# Designing a minibinder for the ribonuclease P protein

A phenylalanine on a helix is the landmark of this site on the ribonuclease P protein component from Bacteriovoracales. The site also includes strands bearing aromatic and aliphatic side chains, along with several lysines and arginines.

Target sequence: MELNNSLKFNFPKNNRLLSAKDFSYLKEEALFVRSGLFLFFHKTSQKSDGKTRIGISISSKNCNAVKRNLLKRKIREFFRHSEFRDLNRDIVIVLNKRRFKSVEDSLLKIEADLNAGFKNISKS

Starting binder, a helical protein of 71 residues: DEEDDEEEDRIYPELFQELMSMVAELLANPGADVDELKREAREIIREKGTPDVAEIMEDLFDTLIEMVQNQ

Structure prediction before any mutation:
Amino acid sequence: MELNNSLKFNFPKNNRLLSAKDFSYLKEEALFVRSGLFLFFHKTSQKSDGKTRIGISISSKNCNAVKRNLLKRKIREFFRHSEFRDLNRDIVIVLNKRRFKSVEDSLLKIEADLNAGFKNISKS
Amino acid sequence: DEEDDEEEDRIYPELFQELMSMVAELLANPGADVDELKREAREIIREKGTPDVAEIMEDLFDTLIEMVQNQ
Repeated sequence: MELNNSLKFNFPKNNRLLSAKDFSYLKEEALFVRSGLFLFFHKTSQKSDGKTRIGISISSKNCNAVKRNLLKRKIREFFRHSEFRDLNRDIVIVLNKRRFKSVEDSLLKIEADLNAGFKNISKS
Repeated sequence: DEEDDEEEDRIYPELFQELMSMVAELLANPGADVDELKREAREIIREKGTPDVAEIMEDLFDTLIEMVQNQ
């Protein structure tokens, strides 16, 4: 019997965002944005290469691994097709447990909540 | 509800910074006791946060520790 899946921080292929150097950099003065389903922790890119890097955290308590991977894929798909790929920011995106009701509800809100959050970040 | 969000918005960045500091400390000290760091993180999170904030930030910390340990 497989017990509860361990929560794993799943980043896209360019997720070098959270390397050892990134943690040292992020320990100071990271900024915070709340946007509906999502919490954003962000800071000017450590690499300073004009690119946005994202990390995605969704708790196993919200839904099973299949549904978590679906949500992560939808977030990454939004990001890859968005205007926010070149913000020069390192961003950690966390699902807000309090606002999460179901995967179906979340799928209806993902684009609006991500767009609002990234727009807020772009103005920093 | 929305009033809770405002309080939580103040707490989240503070806890995030504490967690990043603890991860950085682990990376700087390869011999550090990971289980002790996790216990300390949970104490700080639960002291400063609400139960909902604590659950989210504990999960985030566990994820960060796993990622560091797999490097």

All structures and outcomes here are computed rather than measured, with each effect judged by comparing modelled interfaces. Every design is made from, and compared with, the best one so far, called the parent sequence.

## Design 1

What happens when M20F puts an aromatic ring into the binder's first helix?

Prediction: The design ranks lower, and Met20 stays. The methionine lies against the target's Leu26 and Lys27, whereas the phenylalanine variant cannot be placed reliably. A flexible chain may fit here more easily than a rigid ring.

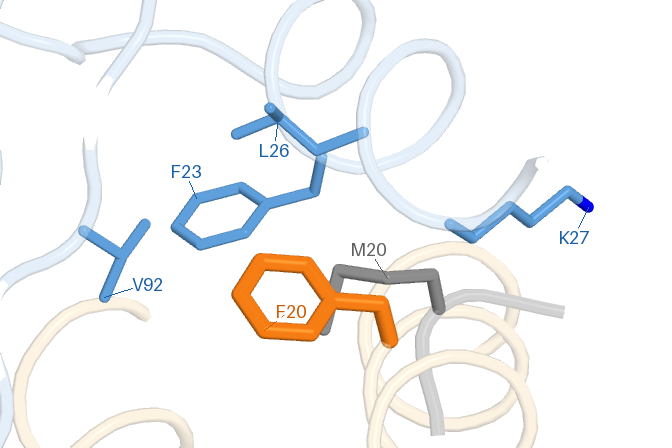
M20F, with the old side chain gray, the new one orange, and target residues Phe23, Leu26, Lys27 and Val92 blue. Here and below, any dashes link polar atoms that lie close in one sampled model; the description keeps to bonds found in a majority of the models.

## Design 2

How do F16A and A24T fare together in the first helix?

Prediction: The calculation disfavors the pair, and neither is kept. In the parent sequence, Phe16 rests against the target's Ala30 and Phe41, while Ala24 grazes target Phe23, Ser24 and Lys27. The edited complex is too uncertain to interpret. Lost aromatic packing or crowding by threonine could each be responsible.

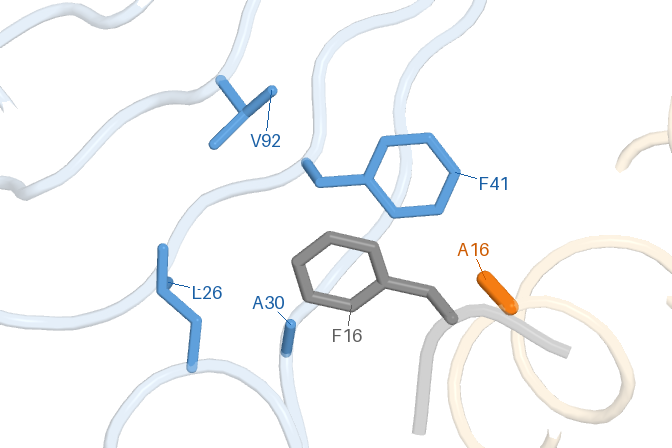
F16A beside target residues Leu26, Ala30, Phe41 and Val92.

## Design 3

What does adding a hydroxyl through F16Y do?

Prediction: This design ranks far lower, so Phe16 remains. Phenylalanine meets the target's Ala30 and Phe41, but with tyrosine no dependable arrangement emerges. That nonpolar patch probably offers the hydroxyl no hydrogen-bond partner to replace water.

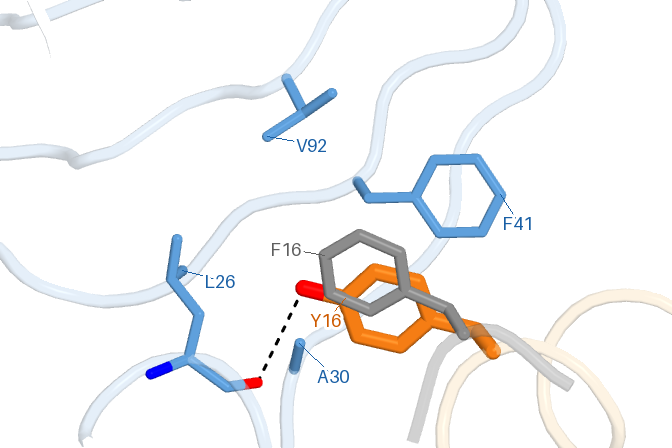
F16Y with target residues Leu26, Ala30, Phe41 and Val92.

## Design 4

What follows when D5S and V23A shorten side chains in the first helix?

Prediction: The pair is strongly favored by the calculation and enters the parent sequence. Binder Asp5 forms salt bridges with target Arg34 and Arg99, while Ser5 only brushes Arg34. Binder Ala23, like the valine, sits against the target's Phe23. Elsewhere, binder Phe16 gains contact with target Leu26, and binder Ser21 with target Lys27. The helix may settle closer, though neither edit can be credited alone.

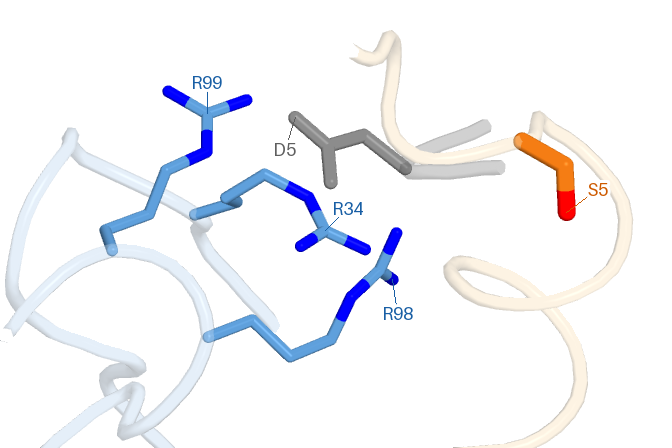
D5S with target residues Arg34, Arg98 and Arg99.

## Design 5

How does the first helix respond to a negative charge from A23E?

Prediction: The edit is strongly disfavored, and the binder keeps Ala23. Alanine and glutamate both touch the target's Phe23, so contacts alone do not explain the drop. A carboxylate is plausibly costly to hold against a nonpolar ring.

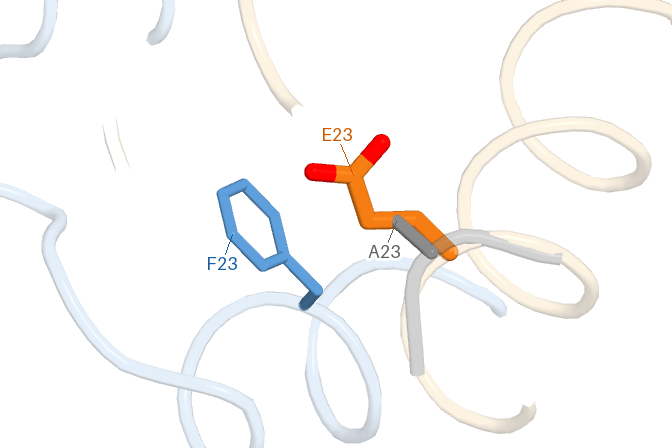
A23E next to the target's Phe23.

## Design 6

What is the effect of E8R, a charge reversal early in the first helix?

Prediction: It ranks far lower and is discarded. Binder Glu8 forms a salt bridge with target Arg98, whereas Arg8 brings a positive charge near that same residue. Attraction probably turns to repulsion, outweighing a new contact between binder Ile56 and target Asn96.

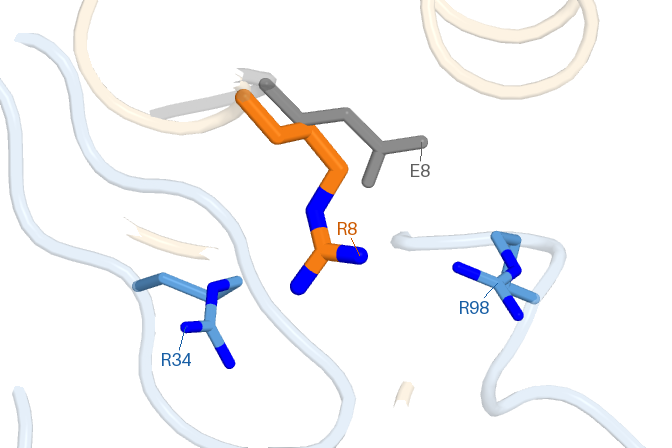
E8R with target residues Arg34 and Arg98.

## Design 7

What comes of replacing the first helix's proline through P13V?

Prediction: The calculation favors the edit, and Val13 joins the parent sequence. Both side chains lie against Phe32 on a target strand, so the partner is unchanged. Valine restores the backbone amide hydrogen that proline lacks, which may steady the helix, and its branched shape may suit the ring.

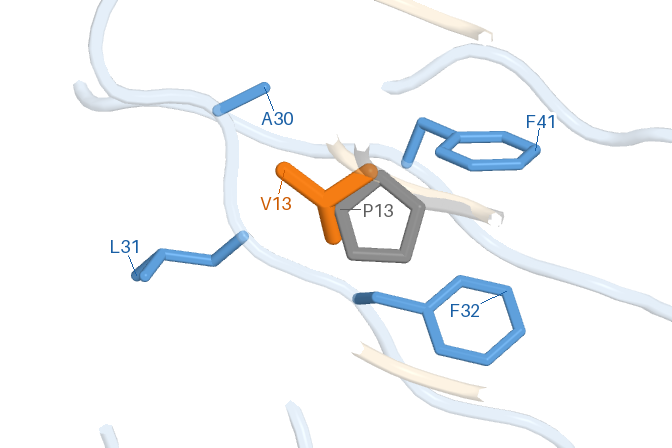
P13V with target residues Ala30, Leu31, Phe32 and Phe41.

## Design 8

How does D4E in the first helix combine with V53A in the third?

Prediction: Together they rank lower, and both are dropped. Neither position makes lasting contact with the target before or after, so the contacts offer no explanation. An effect on the binder's own fold is possible.

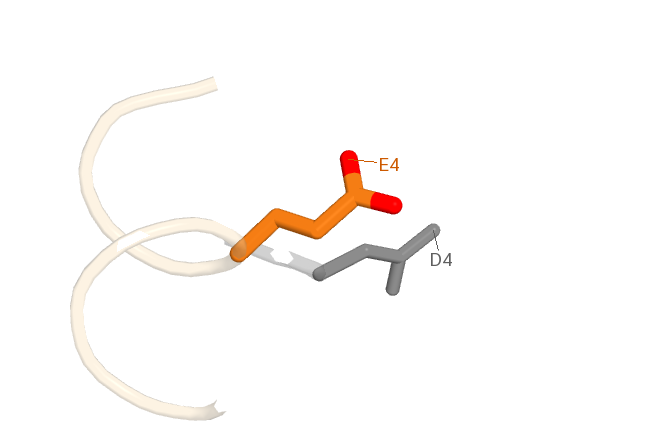
D4E, with no target residue close enough to be drawn.

## Design 9

Does L27Y, late in the first helix, alter the ranking?

Prediction: The ranking is about the same, and Leu27 is retained. Leucine touches the target's Ala20 and Phe23, while tyrosine keeps only Ala20. This position appears to allow some variation in shape.

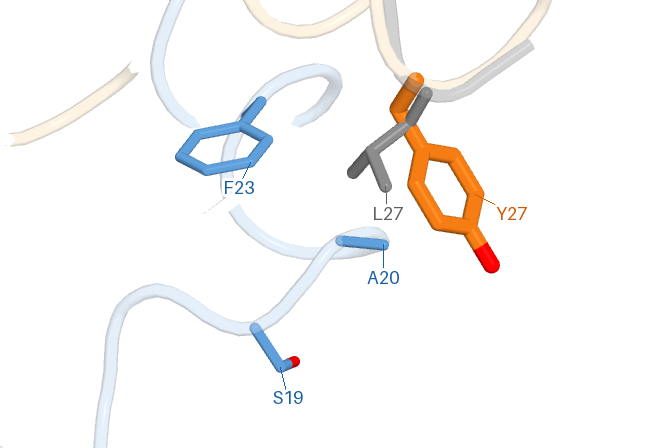
L27Y with target residues Ser19, Ala20 and Phe23.

## Design 10

What happens when D52G swaps an acid for glycine in the third helix?

Prediction: The calculation has no clear preference, so Asp52 stays. Aspartate lies against target Arg98 and forms a salt bridge with it, whereas glycine hardly reaches it. This bridge seems dispensable, perhaps because water competes for both charges.

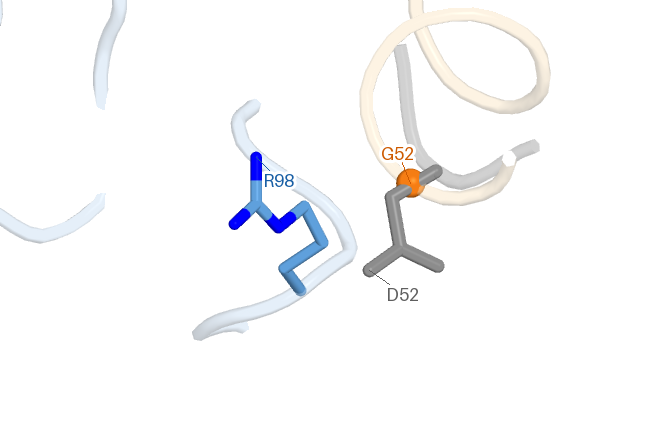
D52G beside the target's Arg98.

## Design 11

Where does a design with E8D in the first helix and T63H in the third rank?

Prediction: It ranks lower and is set aside. Binder Glu8 forms salt bridges with target Arg34 and Arg98, but the shorter Asp8 only skims Arg34. Binder His63 preserves threonine's packing and hydrogen bond with target Ser57. Lost reach at position 8 is a plausible cause, although the histidine may also contribute.

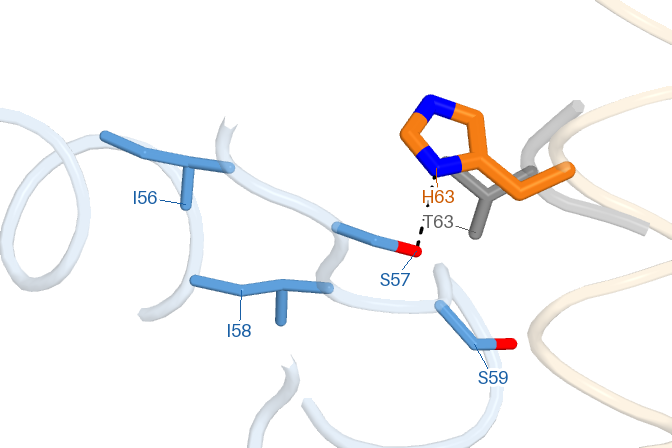
T63H with target residues Ile56, Ser57, Ile58 and Ser59.

## Design 12

What do E8L and Q17T do together in the first helix?

Prediction: The calculation strongly disfavors them, and neither carries forward. Binder Leu8 loses the salt bridges to target Arg34 and Arg98. Binder Gln17 lies along target Lys27, Glu28 and Ala30 and hydrogen-bonds to the backbone of Glu29 and Ala30, while Thr17 retains only Lys27.

Binder Ile56 also loses target Leu39, though binder Glu55 gains a bridge to target Arg98. Both edits remove polar interactions, so either or both could explain the fall.

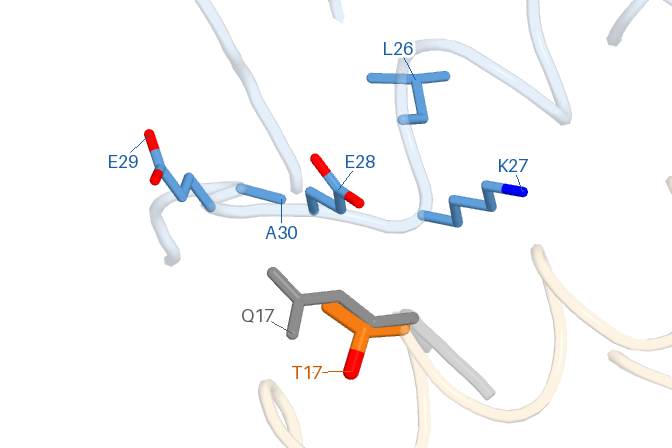
Q17T with target residues Leu26, Lys27, Glu28, Glu29 and Ala30.

## Design 13

How does M67I, a branched replacement in the third helix, compare?

Prediction: It comes out roughly level and is not adopted. Binder Met67 touches target Leu18, and isoleucine reaches both Leu18 and the target's Phe23. The added contact brings no evident benefit.

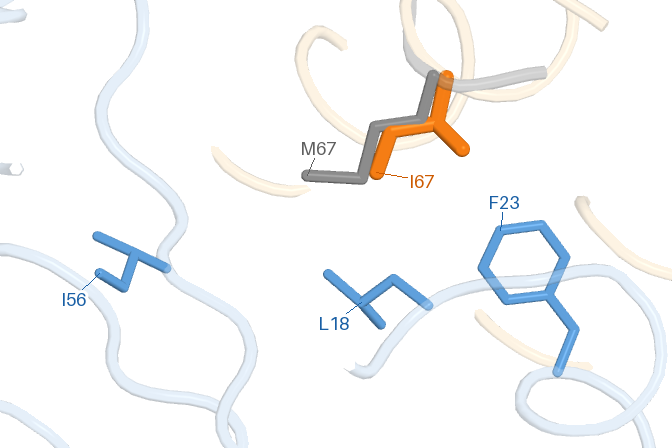
M67I with target residues Leu18, Phe23 and Ile56.

## Design 14

What is the effect of reversing a first-helix charge with D9R?

Prediction: The design ranks higher and becomes the parent sequence. Binder Arg9 keeps aspartate's contact with target Phe32 but gives up the salt bridge to target Arg34. Meanwhile, binder Val13 reaches target Leu31, and binder Glu55 pairs with target Arg98. Arginine's long chain and flat, charged tip may suit the aromatic ring, or the gain may come from a small shift across the interface.

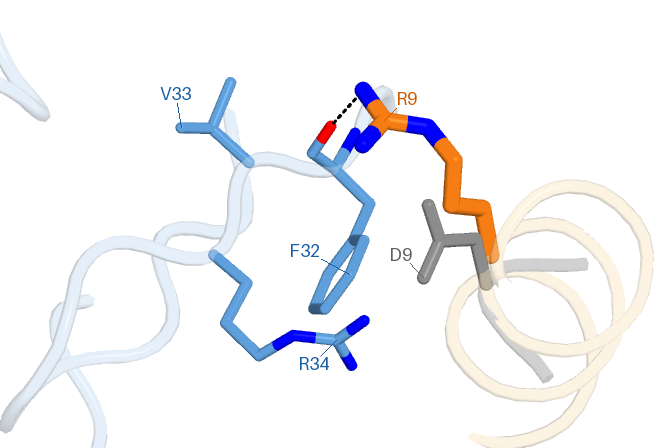
D9R with target residues Phe32, Val33 and Arg34.

## Design 15

How do D4E and M67I fare as a pair on this parent sequence?

Prediction: The ranking hardly moves, and neither is kept. Binder position 4 still has no steady partner, and Ile67 meets target Leu18 as methionine does. Binder Thr63 gains packing with target Ser57, while binder Val13 loses target Ala30 and Leu31, and binder Leu60 loses target Val94. Tolerance of D4E here hints that V53A is the liability in design 8, although the backgrounds differ.

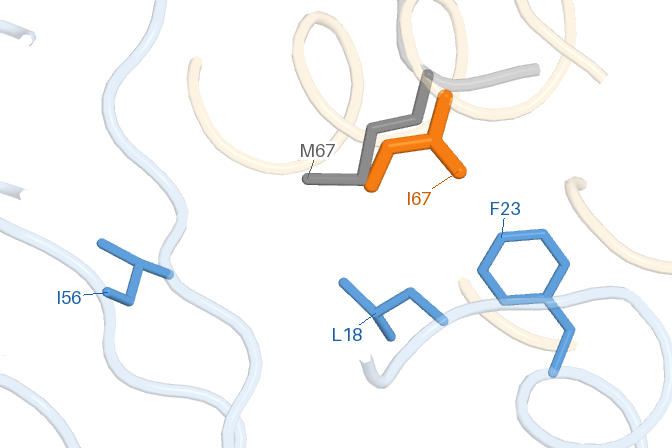
M67I beside target residues Leu18, Phe23 and Ile56.

## Design 16

What does M67I do alone, now that the binder carries Arg9?

Prediction: It is neither favored nor disfavored, so Met67 remains. Either side chain contacts target Leu18. Binder Asp4 gains contact with target Arg34, binder Thr63 shifts its packing from target Ser59 to Ser57, and binder Val13 loses target Ala30 and Leu31. Both hydrophobic residues appear adequate here.

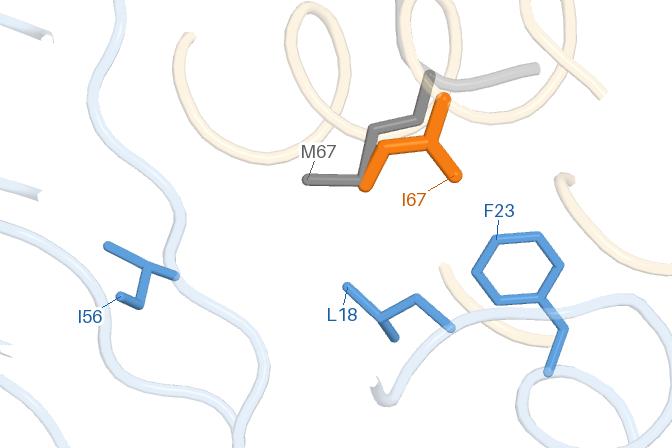
M67I shown with the target's Leu18, Phe23 and Ile56.

## What does this target want from a binder?

The best is design 14, which carries D5S, D9R, P13V and V23A. It ranks far higher than the start, and its interface is predicted with confidence.

Final sequence: DEEDSEEERRIYVELFQELMSMAAELLANPGADVDELKREAREIIREKGTPDVAEIMEDLFDTLIEMVQNQ

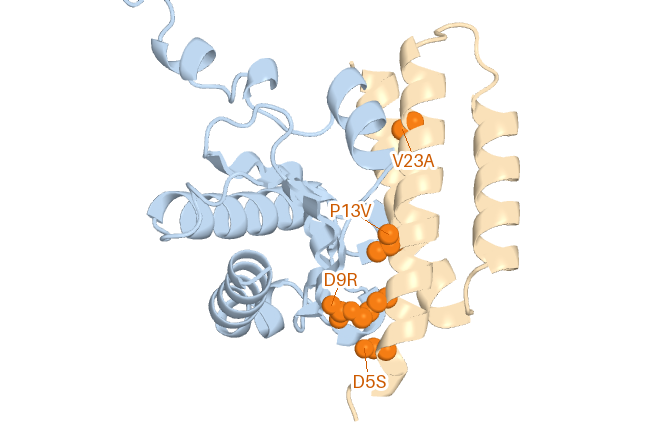
The whole final complex, with the target pale blue, the binder pale orange, and side chains that differ from the start as orange spheres.

The predictions favor a closely fitted nonpolar face on the binder's first helix. Phe16 sits among target Leu26, Ala30, Phe41 and Val92, while flexible Met20 and small Ala23 meet the target's Phe23. Ala23 is favored in combination with Ser5, so their separate contributions are unknown. Against target Phe32, valine is preferred to proline at binder position 13, and arginine to aspartate at position 9.

Long polar side chains also appear to matter: binder Glu8 reaches the target's arginines, and Gln17, changed only alongside Glu8, hydrogen-bonds to the target's backbone. Binder Tyr12 and the third helix's Ile56, Met57, Leu60, Leu64 and Val68 add modelled packing, while Glu55, Asp59 and Asp62 pair with target lysines, though no design varies them. Binder positions 27, 52 and 67 tolerate the replacements tried.

The predictions disfavor tyrosine at binder position 16, phenylalanine at 20, glutamate at 23, and every design that replaces Glu8. Charge is best judged position by position, since arginine is strongly disfavored at position 8 and favored right beside it at 9.